# Reading a Nanobody Interface, One Substitution at a Time

The binder covers a patch of its target where the edges of several strands meet neighbouring loops. The patch mixes characters: some of it is greasy, some is positively charged, and some is exposed backbone that can form hydrogen bonds. The target is 5-hydroxyisourate hydrolase, an enzyme of purine breakdown, and the binder is a nanobody, a single antibody domain that reaches out with three loops called CDR1, CDR2 and CDR3.

Target sequence: MKKTASLLMLTTLAFAPAAFSAPAGTLSVHILDQQTGMPPSDVTVTLEKQQQDKWTPIASGKTDHDGRIKSLYPEDQDMQPGVYKVAFKTADYFHGKKLDSFFPEIPVLFTVTRTNEKLHIPLLLSQYGYSTYKGS

Starting binder sequence: DVQLVESGGGLVQAGGSLGLSCAASGTTYTFILMGWYRQAPGKQREMVATSLITGKLDYADSAKGRFTISRDNAKNTVYLQMNSLKPEDTAVYYCNYYYDSADEPGKNYWGQGTQVTVSS

The predicted pose of the binder on its target:
């Protein structure tokens, strides 16, 4: 009598999938190295929220091989209105290429006006300059 | 499929001028950045000029005052007017188009290149 335990294995797998839902991708970032025309990977980007004139850490991530962090805000939490700062830690990227970087990091402040507003913050990067804009 | 085609390269004497163009086909994207890069024999590819959709222009120091980038979004075309050409401008010139959105990862397209040769 072999375990109809096999039965229990099969029946347990008729389970309902975990019914967790999270806000998907409310904040994404991307970097393009304008000097090379290529996106840098493994660049650290941090996110902070302003609370009572201080910056509270929220998240940190590294860019993927396409230069992107698809979901920098934690997916299991609502992103509330307020003033936020992403900081692109770009100096190490240039130093790893044996190049100078004028900027030790590049902070971008932005305002969130609605809960879970979908936002994209791109960075067009050079050693001595950058551009950013509200992405779509 | 997005395809970029450069044109306008060729042989020119030092002090002369050339106009390059690059057109994109196979897409309805409005590109965030259109730019020109060049690669001389034995050297790494370098930026020459870039044009952001916002109207911001950037030039390499070697190009400032001699080269002018412009773009026509309706035609998905970028131009590079090169004046006062020098032998050190000899290179293959590539256009690069960049699109990025929250729903689509950064899309970075390169043309096949056009040769510019400046004789002394």
């Amino acid at each position: 009598m072999k375990k109809t335990a096999s039965l229990l294995m099969l029946t347990t797998l008729a389970f309902a999938p975990a019914a967790f839902s999270a806000p998907a991708g409310t904040l994404s970032v991307h970097i393009l190295d304008q000097q090379t025309g290529m996106p840098p990977s493994d660049v650290t980007v941090t996110l902070e929220k302003q609370q009572q004139d201080k910056w509270t850490p929220i998240a940190s991530g590294k860019t993927d091989h396409d230069g992107r962090i698809k979901s920098l805000y934690p997916e299991d939490q609502d992103m509330q209105p307020g003033v936020y700062k992403v900081a692109f830690k770009t100096a190490d990227y240039f130093h790893g290429k044996k190049l100078d970087s004028f900027f030790p990091e590049i902070p971008v402040l932005f305002t969130v006006t609605r809960t879970n507003e979908k936002l994209h913050i791109p960075l067009l990067l050079s050693q001595y300059g950058y551009s950013t804009y509200k992405g779509s | 499929d997005v395809q970029l085609v450069e044109s306008g390269g060729g042989l020119v004497q030092a002090g002369g001028s050339l106009g390059l163009s690059c057109a994109a086909s196979g897409t309805t994207y409005t590109f965030i950045l259109m730019g020109w890069y060049r690669q001389a024999p034995g050297k790494q590819r370098e930026m020459v000029a870039t044009s952001l959709i916002t109207g911001k222009l950037d030039y390499a120091d070697s190009a400032k005052g001699r080269f002018t980038i412009s773009r026509d979004n309706a035609k998905n075309t970028v131009y590079l007017q090169m004046n006062s050409l020098k032998p050190e401008d000899t290179a293959v010139y590539y256009c690069n188009y960049y699109y990025d959105s929250a729903d689509e990862p950064g899309k970075n397209y390169w043309g096949q290149g056009t040769q510019v040769t400046v004789s002394s």

Residues are numbered sequentially along each chain. These effects are computed: a structure prediction model's view of the interface, not a laboratory assay, settles each outcome, and the structures are predicted too. Whether any of these designs really binds is unknown.

In the starting model, the binder's CDR3 lies over target residues H30, R68, K118 and H120. Its D100 meets H30 and H120, its D103 forms a salt bridge with K118, and the backbones of S101, A102 and E104 hydrogen-bond to R68. Binder residues Y37, T50 and D58 gather around the target's Q34, while L52 rests on L124 and I32 on Y133.

Each step below tries one or two substitutions on the current lead, the best design so far. Try to answer each question before reading on.

## Step 1: D to I at position 103, N to H at position 108

Both positions are in CDR3. D103 forms a salt bridge with the target's K118, and the N108 side chain hydrogen-bonds to the backbone of G37. Compare the variant carrying both substitutions with the current lead: which binds the target more tightly?

Prediction: the current lead does, by a plain margin, so it stays. I103 only grazes S136, and H108 now rests on P39. Isoleucine has no charge to offer K118, which probably hurts, but the two substitutions came together and their effects can't be separated.

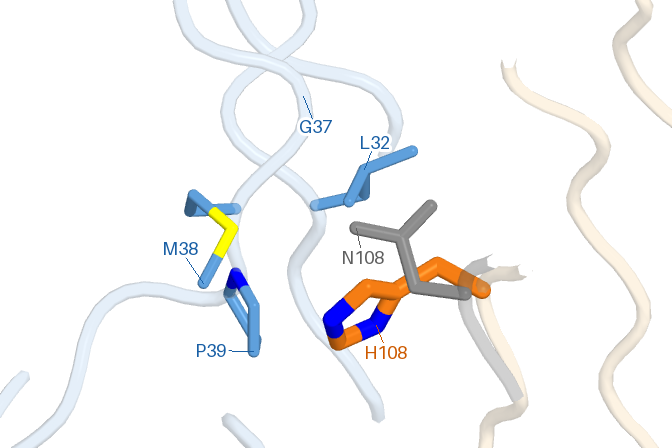
Close-up of N to H at position 108, with the old side chain in gray, the new one in orange and target residues L32, G37, M38 and P39 in blue. The close-ups each come from a single predicted structure, whose polar contacts are dashed; some don't hold up in repeat predictions, and the text doesn't count them.

## Step 2: A to M at position 102, G to A at position 106

These are also CDR3 positions. A102 rests on the target's H120, while its backbone hydrogen-bonds to R68 and to the backbone of S136. G106 lightly touches H30 and R68. Should the variant with both substitutions be considered a downgrade from the current lead?

Prediction: no, an upgrade, and a plain one. The variant becomes the current lead. M102 keeps both backbone bonds and spreads over K118, L119, H120 and S136, while A106 now packs against H30. The likely reason is that larger nonpolar side chains cover more of the target here, though the pair doesn't show which one matters more.

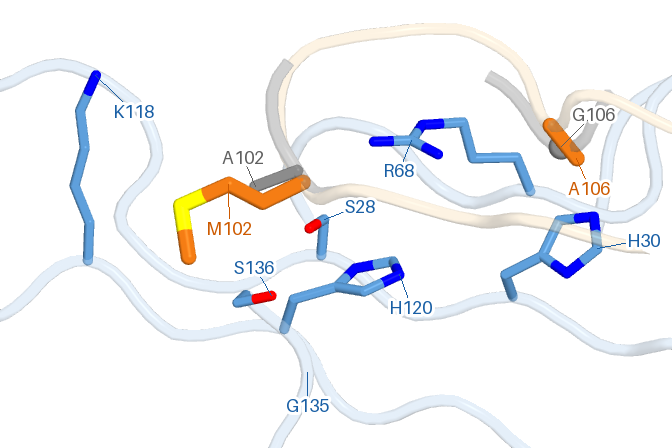
Close-up of A to M at position 102 and G to A at position 106, with target residues S28, H30, R68, K118, H120, G135 and S136.

## Step 3: Y to H at position 98

Y98, in CDR3, hydrogen-bonds to the target's H30 and packs against H30, L32 and L124. After this substitution, does the binder bind the target more or less avidly?

Prediction: more avidly, by a plain margin, and H98 is carried forward. H98 keeps the hydrogen bond to H30 but packs only on L32. Elsewhere, the binder's L33 now meets L32 and its T54 meets Y133, while A106 loses its packing on H30. Position 98 itself touches less than before, so its own contacts don't explain the gain; the shifts elsewhere may contribute.

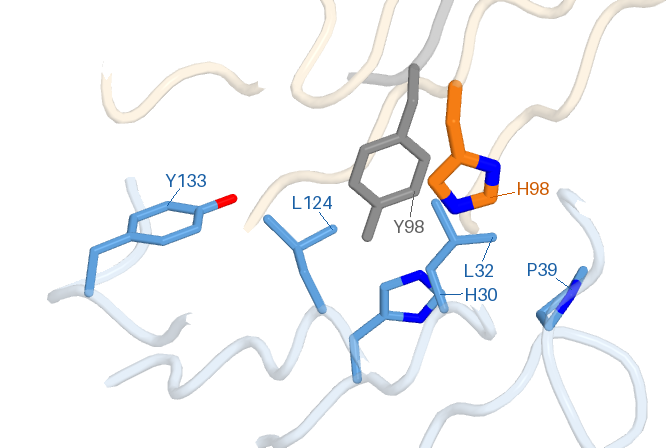
Close-up of Y to H at position 98, with target residues H30, L32, P39, L124 and Y133.

## Step 4: P to A at position 105

P105 sits in CDR3 and makes only slight contact with the target's D66. Consider replacing it with alanine. Does that raise, lower or preserve binding to the target?

Prediction: it lowers it, plainly, and the current lead keeps P105. A105 still brushes D66 and now R68 as well. Contacts this similar don't explain the drop.

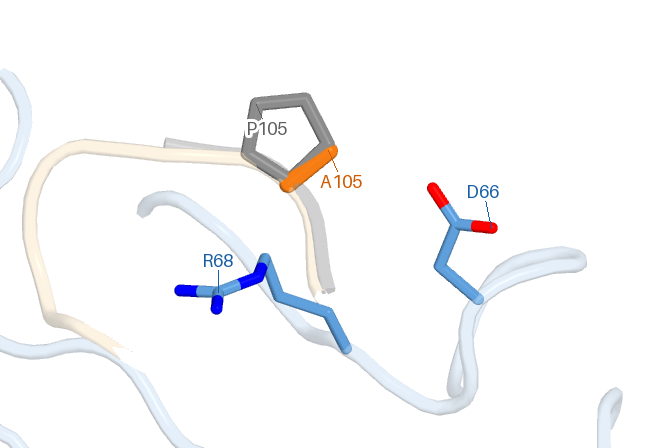
Close-up of P to A at position 105, with target residues D66 and R68.

## Step 5: N to R at position 96

N96, at the start of CDR3, lightly touches the target's G37. Compare the R96 variant with the current lead: which binds more tightly?

Prediction: the current lead does, by a large margin, and it stays. The R96 side chain gains a hydrogen bond to the backbone of G37, and A106 regains its packing on H30. Against that, H98 loses its hydrogen bond to H30, L33 its contact with L32, and T54 its contact with Y133. A plausible reading is that the much larger side chain disturbs its neighbours, at a cost one new bond doesn't repay.

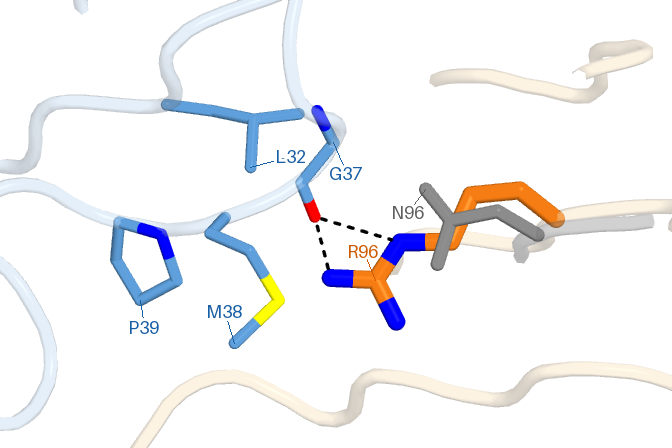
Close-up of N to R at position 96, with target residues L32, G37, M38 and P39.

## Step 6: D to T at position 100

D100, in CDR3, is busy: it packs on the target's H30 and H120, hydrogen-bonds to H120 and forms a salt bridge with R68. Would the T100 variant be a downgrade from the current lead?

Prediction: yes, a large one, and D100 stays. The model no longer places the binder reliably, so there are no new contacts to interpret. Threonine carries no charge and can't form the salt bridge with R68, which is a likely part of the loss.

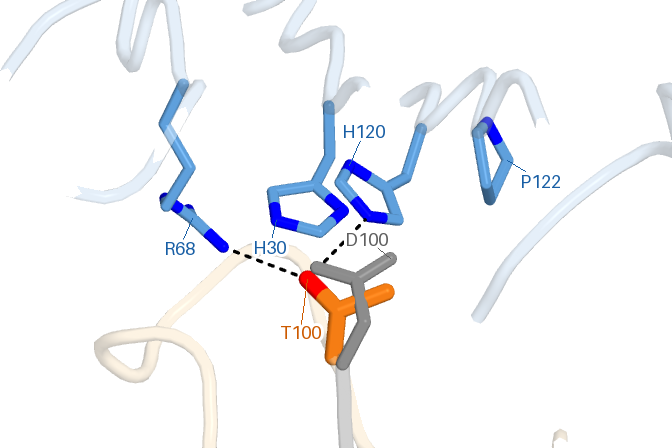
Close-up of D to T at position 100, with target residues H30, R68, H120 and P122.

## Step 7: I to P at position 53, H to Y at position 98

I53, in CDR2, packs on the target's Y133. H98 hydrogen-bonds to H30 and packs on L32; the second substitution returns that position to its original tyrosine. With both made, does the binder bind more or less avidly?

Prediction: less avidly, by a plain margin, so the current lead is unchanged. P53 makes no lasting contact with the target. Y98 keeps the bond to H30 and again packs on H30, L32 and L124, and A106 packs on H30, but L33 loses L32 and T54 loses Y133. The lost packing around Y133 may outweigh the wider reach of Y98, though the pair can't be divided.

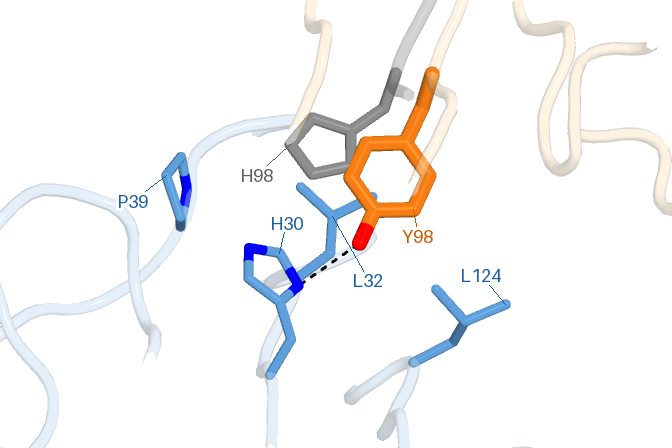
Close-up of H to Y at position 98, with target residues H30, L32, P39 and L124.

## Step 8: L to A at position 33

L33, in CDR1, packs on the target's L32. Consider trimming it to alanine. Does this raise, lower or preserve binding?

Prediction: it raises it, plainly, and A33 joins the current lead. A33 merely skims L32. Since a contact shrinks while the prediction improves, the contacts don't explain the result.

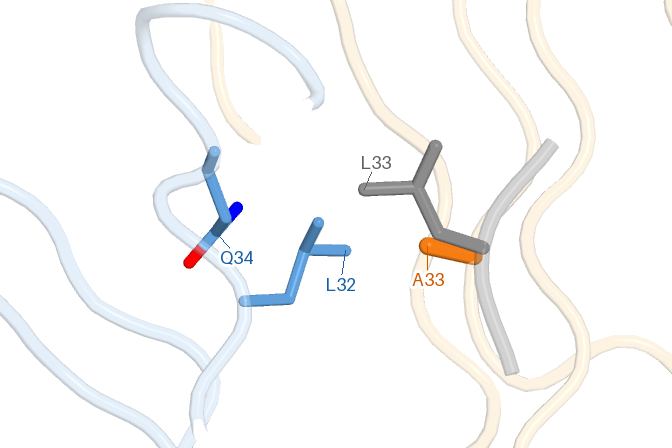
Close-up of L to A at position 33, with target residues L32 and Q34.

## Step 9: T to S at position 54, A to N at position 106

T54, in CDR2, packs on the target's Y133. A106, in CDR3, lightly touches H30, D66 and R68. Which binds more tightly, the variant with both substitutions or the current lead?

Prediction: the current lead, by a large margin, and it stays. The variant has no dependable placement on the target, so its contacts can't be read. Serine offers Y133 less nonpolar surface and asparagine is bulkier than alanine; either could contribute, and nothing here tells them apart.

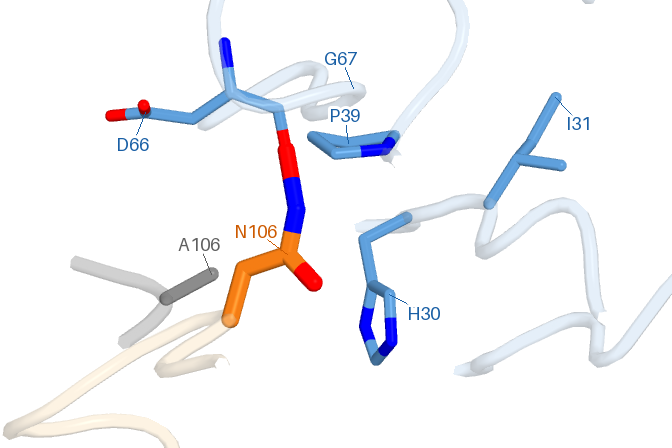
Close-up of A to N at position 106, with target residues H30, I31, P39, D66 and G67.

## Step 10: A to S at position 106

Here position 106 changes alone, from an alanine that lightly touches the target's H30, D66 and R68. Should the S106 variant be considered a downgrade from the current lead?

Prediction: no, essentially a lateral move, and the current lead keeps A106. S106 brushes the same three residues. Serine is nearly as small as alanine, which probably lets it fit the same space.

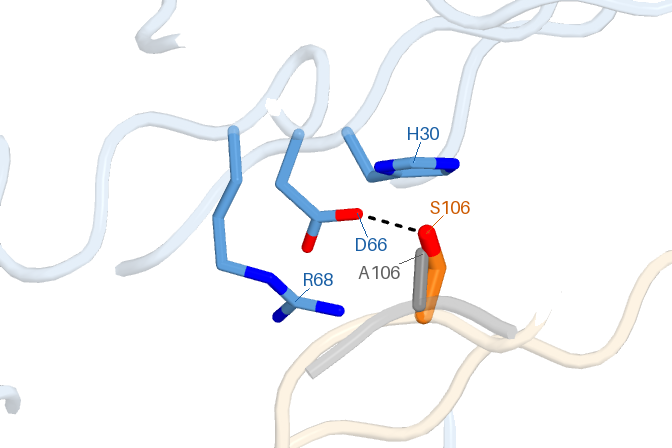
Close-up of A to S at position 106, with target residues H30, D66 and R68.

## Step 11: F to Y at position 31, A to L at position 33

Both positions are in CDR1. F31 has no lasting contact with the target, and A33 skims L32; the second substitution restores the original leucine. After both, is binding more or less avid?

Prediction: apparently neither, so the current lead stays. Y31 still makes no lasting contact, L33 packs on L32 again, and H98 loses its packing on P39. One contact gained and one lost may roughly cancel.

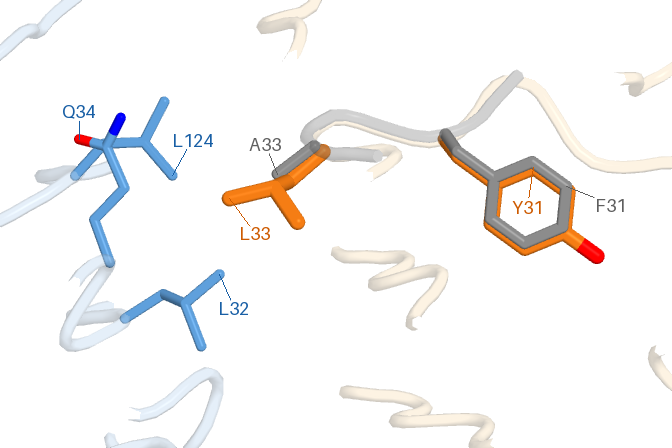
Close-up of A to L at position 33 and F to Y at position 31, with target residues L32, Q34 and L124.

## Step 12: L to T at position 52, D to E at position 100

L52, in CDR2, packs on the target's Q34 and L124. D100 packs on H30 and H120, hydrogen-bonds to H120 and pairs with R68. Do the two substitutions together raise, lower or preserve binding?

Prediction: they lower it, by a large margin, and the current lead stays. The model finds no trustworthy placement. Threonine is smaller and more polar than leucine, a poorer match for L124, while glutamate keeps the charge on a longer side chain. Which change does the damage is unresolved.

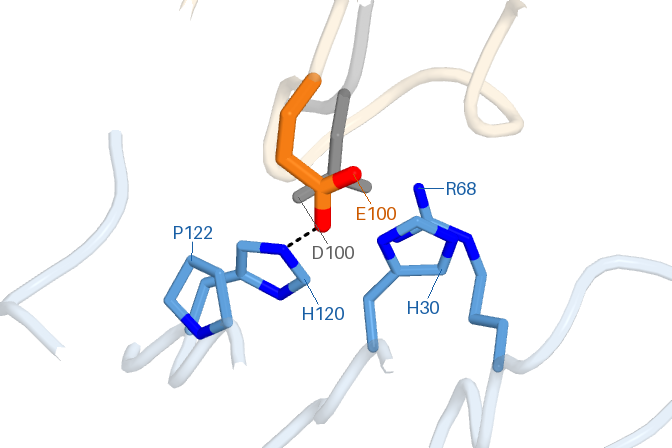
Close-up of D to E at position 100, with target residues H30, R68, H120 and P122.

## Step 13: I to P at position 53

The proline from Step 7 returns, this time alone, in place of an I53 that packs on the target's Y133. Which binds more tightly, the P53 variant or the current lead?

Prediction: the current lead, by a large margin, so I53 stays. The binder's placement becomes unreliable. Losing isoleucine's nonpolar packing on Y133 is a reasonable suspect, since P53 made no lasting contact in Step 7 either.

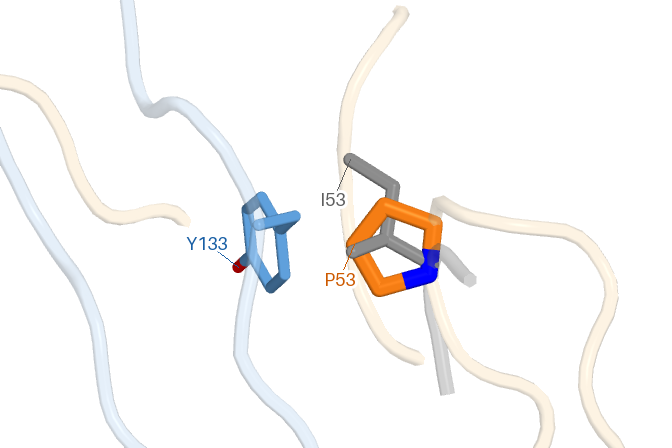
Close-up of I to P at position 53, with target residue Y133.

## Step 14: F to Y at position 31, A to S at position 106

F31 has no lasting contact with the target, and A106 only brushes H30, D66 and R68. Would the variant carrying both substitutions be a downgrade from the current lead?

Prediction: yes, a large one, and the current lead is kept. No dependable placement emerges. The old contacts don't explain so large a fall, especially as S106 alone came out even in Step 10.

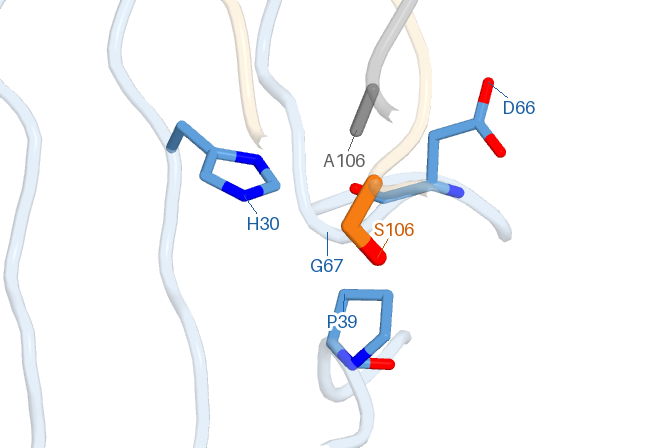
Close-up of A to S at position 106, laid onto the earlier design's pose, with target residues H30, P39, D66 and G67.

## Step 15: F to Y at position 31

Now the CDR1 substitution stands alone, at a position with no lasting target contact. Does the binder bind more or less avidly with Y31?

Prediction: less avidly, by a large margin, and F31 stays. Again the model can't settle the binder on the target. Tyrosine is more polar than phenylalanine, but the contacts don't explain the result. The same substitution came out even in Step 11, where L33 accompanied it, so its effect seems to depend on its surroundings.

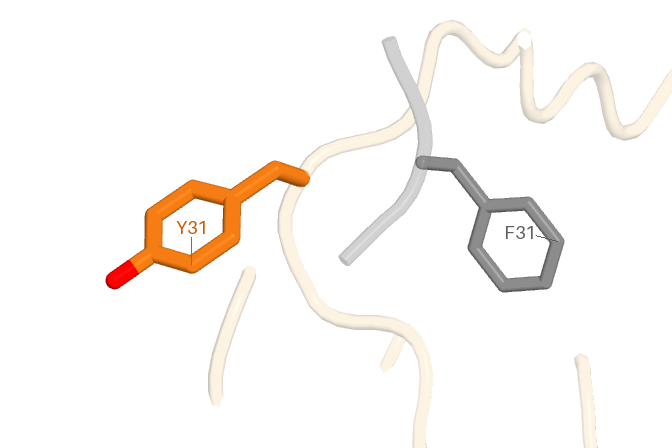
Close-up of F to Y at position 31, laid onto the earlier design's pose, with no target residue close enough to be drawn.

## Step 16: D to I at position 58, N to L at position 96

D58, in CDR2, hydrogen-bonds to the target's Q34. N96, in CDR3, lightly touches G37. Consider both substitutions together: do they raise, lower or preserve binding?

Prediction: they lower it, by a large margin, and the current lead stays. I58 only grazes Q34 and S131, and L96 still just touches G37. K56 gains a hydrogen bond to S131, but Y37 loses its bond to the backbone of G37, T50 its bond to Q34, and L52 its packing on Q34. Isoleucine's nonpolar side chain can't replace aspartate's hydrogen bond, a likely part of the loss, though L96 may share the blame.

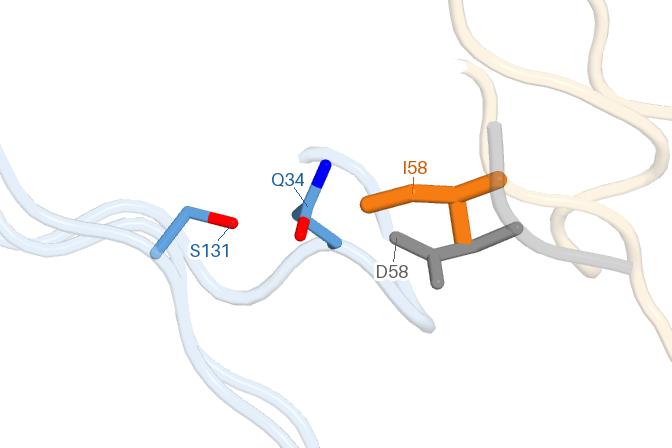
Close-up of D to I at position 58, with target residues Q34 and S131.

## Step 17: D to T at position 100

The substitution from Step 6 is tried again, now with A33 in the background. D100 still packs on the target's H30 and H120, hydrogen-bonds to H120 and pairs with R68. Which binds more tightly, the T100 variant or the current lead?

Prediction: the current lead, by a large margin, and D100 stays. This time the contacts are readable. T100 keeps the bond to H120 and packs on H30 and P122, but the salt bridge with R68 is gone. D103 also loses its salt bridge with K118. H98 trades P39 for H30, and M102 trades S136 for T26. The missing negative charge at position 100 is the likeliest root of the loss.

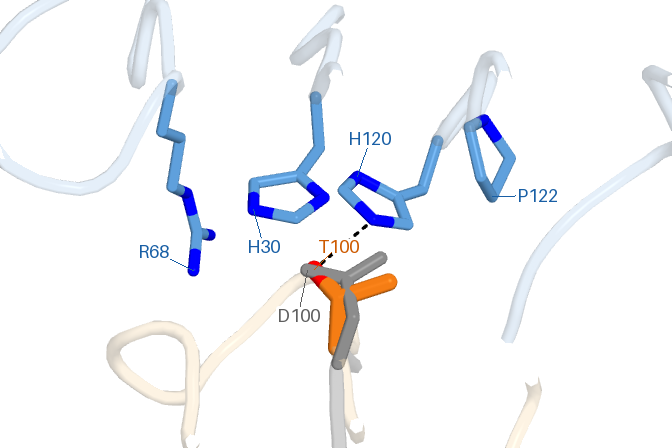
Close-up of D to T at position 100, with target residues H30, R68, H120 and P122.

## Step 18: D to Y at position 100, D to F at position 103

Both CDR3 acids change at once. D100 pairs with the target's R68 and also engages H30 and H120; D103 pairs with K118. Should this variant be considered a downgrade from the current lead?

Prediction: yes, a large one, and the current lead stands. The binder has no reliable placement. Two aromatic side chains replace two negative charges that faced positive residues, which probably costs both salt bridges, though the shares can't be assigned.

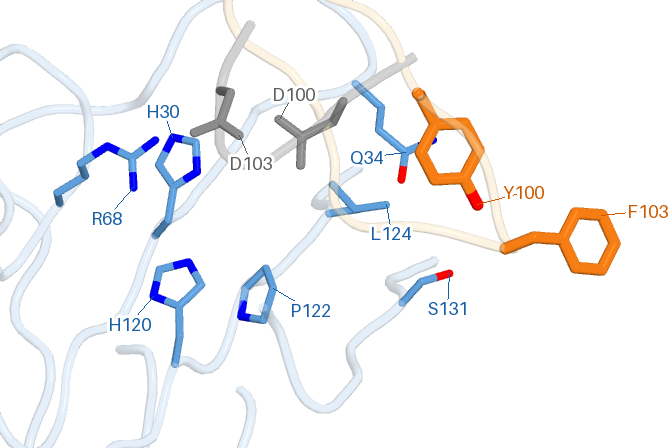
Close-up of D to Y at position 100 and D to F at position 103, with target residues H30, Q34, R68, H120, P122, L124 and S131.

## The best design

The overall best is the lead that emerged at Step 8. It differs from the start by A33, H98, M102 and A106, and is predicted to bind far better than the starting design.

Final binder sequence: DVQLVESGGGLVQAGGSLGLSCAASGTTYTFIAMGWYRQAPGKQREMVATSLITGKLDYADSAKGRFTISRDNAKNTVYLQMNSLKPEDTAVYYCNYHYDSMDEPAKNYWGQGTQVTVSS

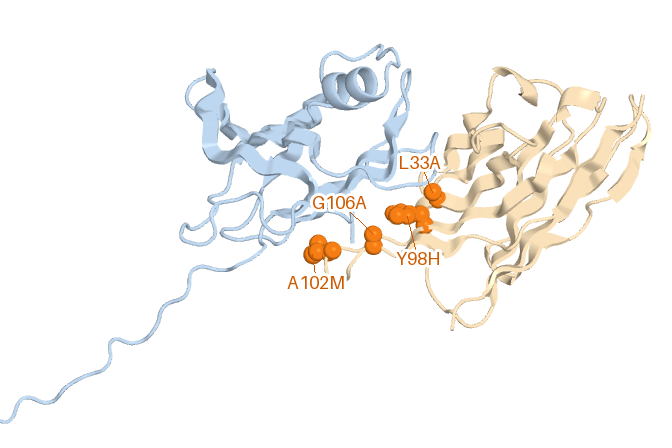
The whole final complex, with the target in pale blue, the binder in pale orange and the side chains that differ from the start as orange spheres.

## What this target wants from a binder

The predictions favor negative charge where CDR3 faces the target's basic residues. Position 100 is the clearest case: aspartate pairs with R68, and threonine fails there twice on its own. Glutamate and tyrosine also fail, but only alongside other substitutions. Aspartate at position 103 suits K118, though its replacements were never tested alone.

Around Q34 and G37, the predictions favor keeping the polar side chains. T50 and D58 hydrogen-bond to Q34, Y37 to the backbones of Q34 and G37, and N108 to the backbone of G37. The trials at 58 and 108 support this only tentatively, because each included a second substitution. At position 96, asparagine is preferred: arginine does badly alone, and leucine does badly in a pair.

Nonpolar side chains suit CDR2 where it meets L124 and Y133. Proline at position 53 is best avoided, and leucine at 52 looks worth keeping, though threonine there was tested only in a pair. Methionine at 102 accompanies a gain and covers much of the K118 to H120 stretch, with alanine at 106 sharing the credit. Serine at 106 is an even exchange by itself, whereas asparagine appeared only in a failing pair.

Some preferences are better followed than explained. Histidine at 98 outperforms tyrosine despite touching less, and alanine at 33 improves on leucine, although leucine came out even when Y31 was present. Proline at 105 and phenylalanine at 31 are worth keeping despite slight or no contact with the target. A side chain's contact list is a useful guide to this interface, but the predictions don't favor judging a substitution by that list alone.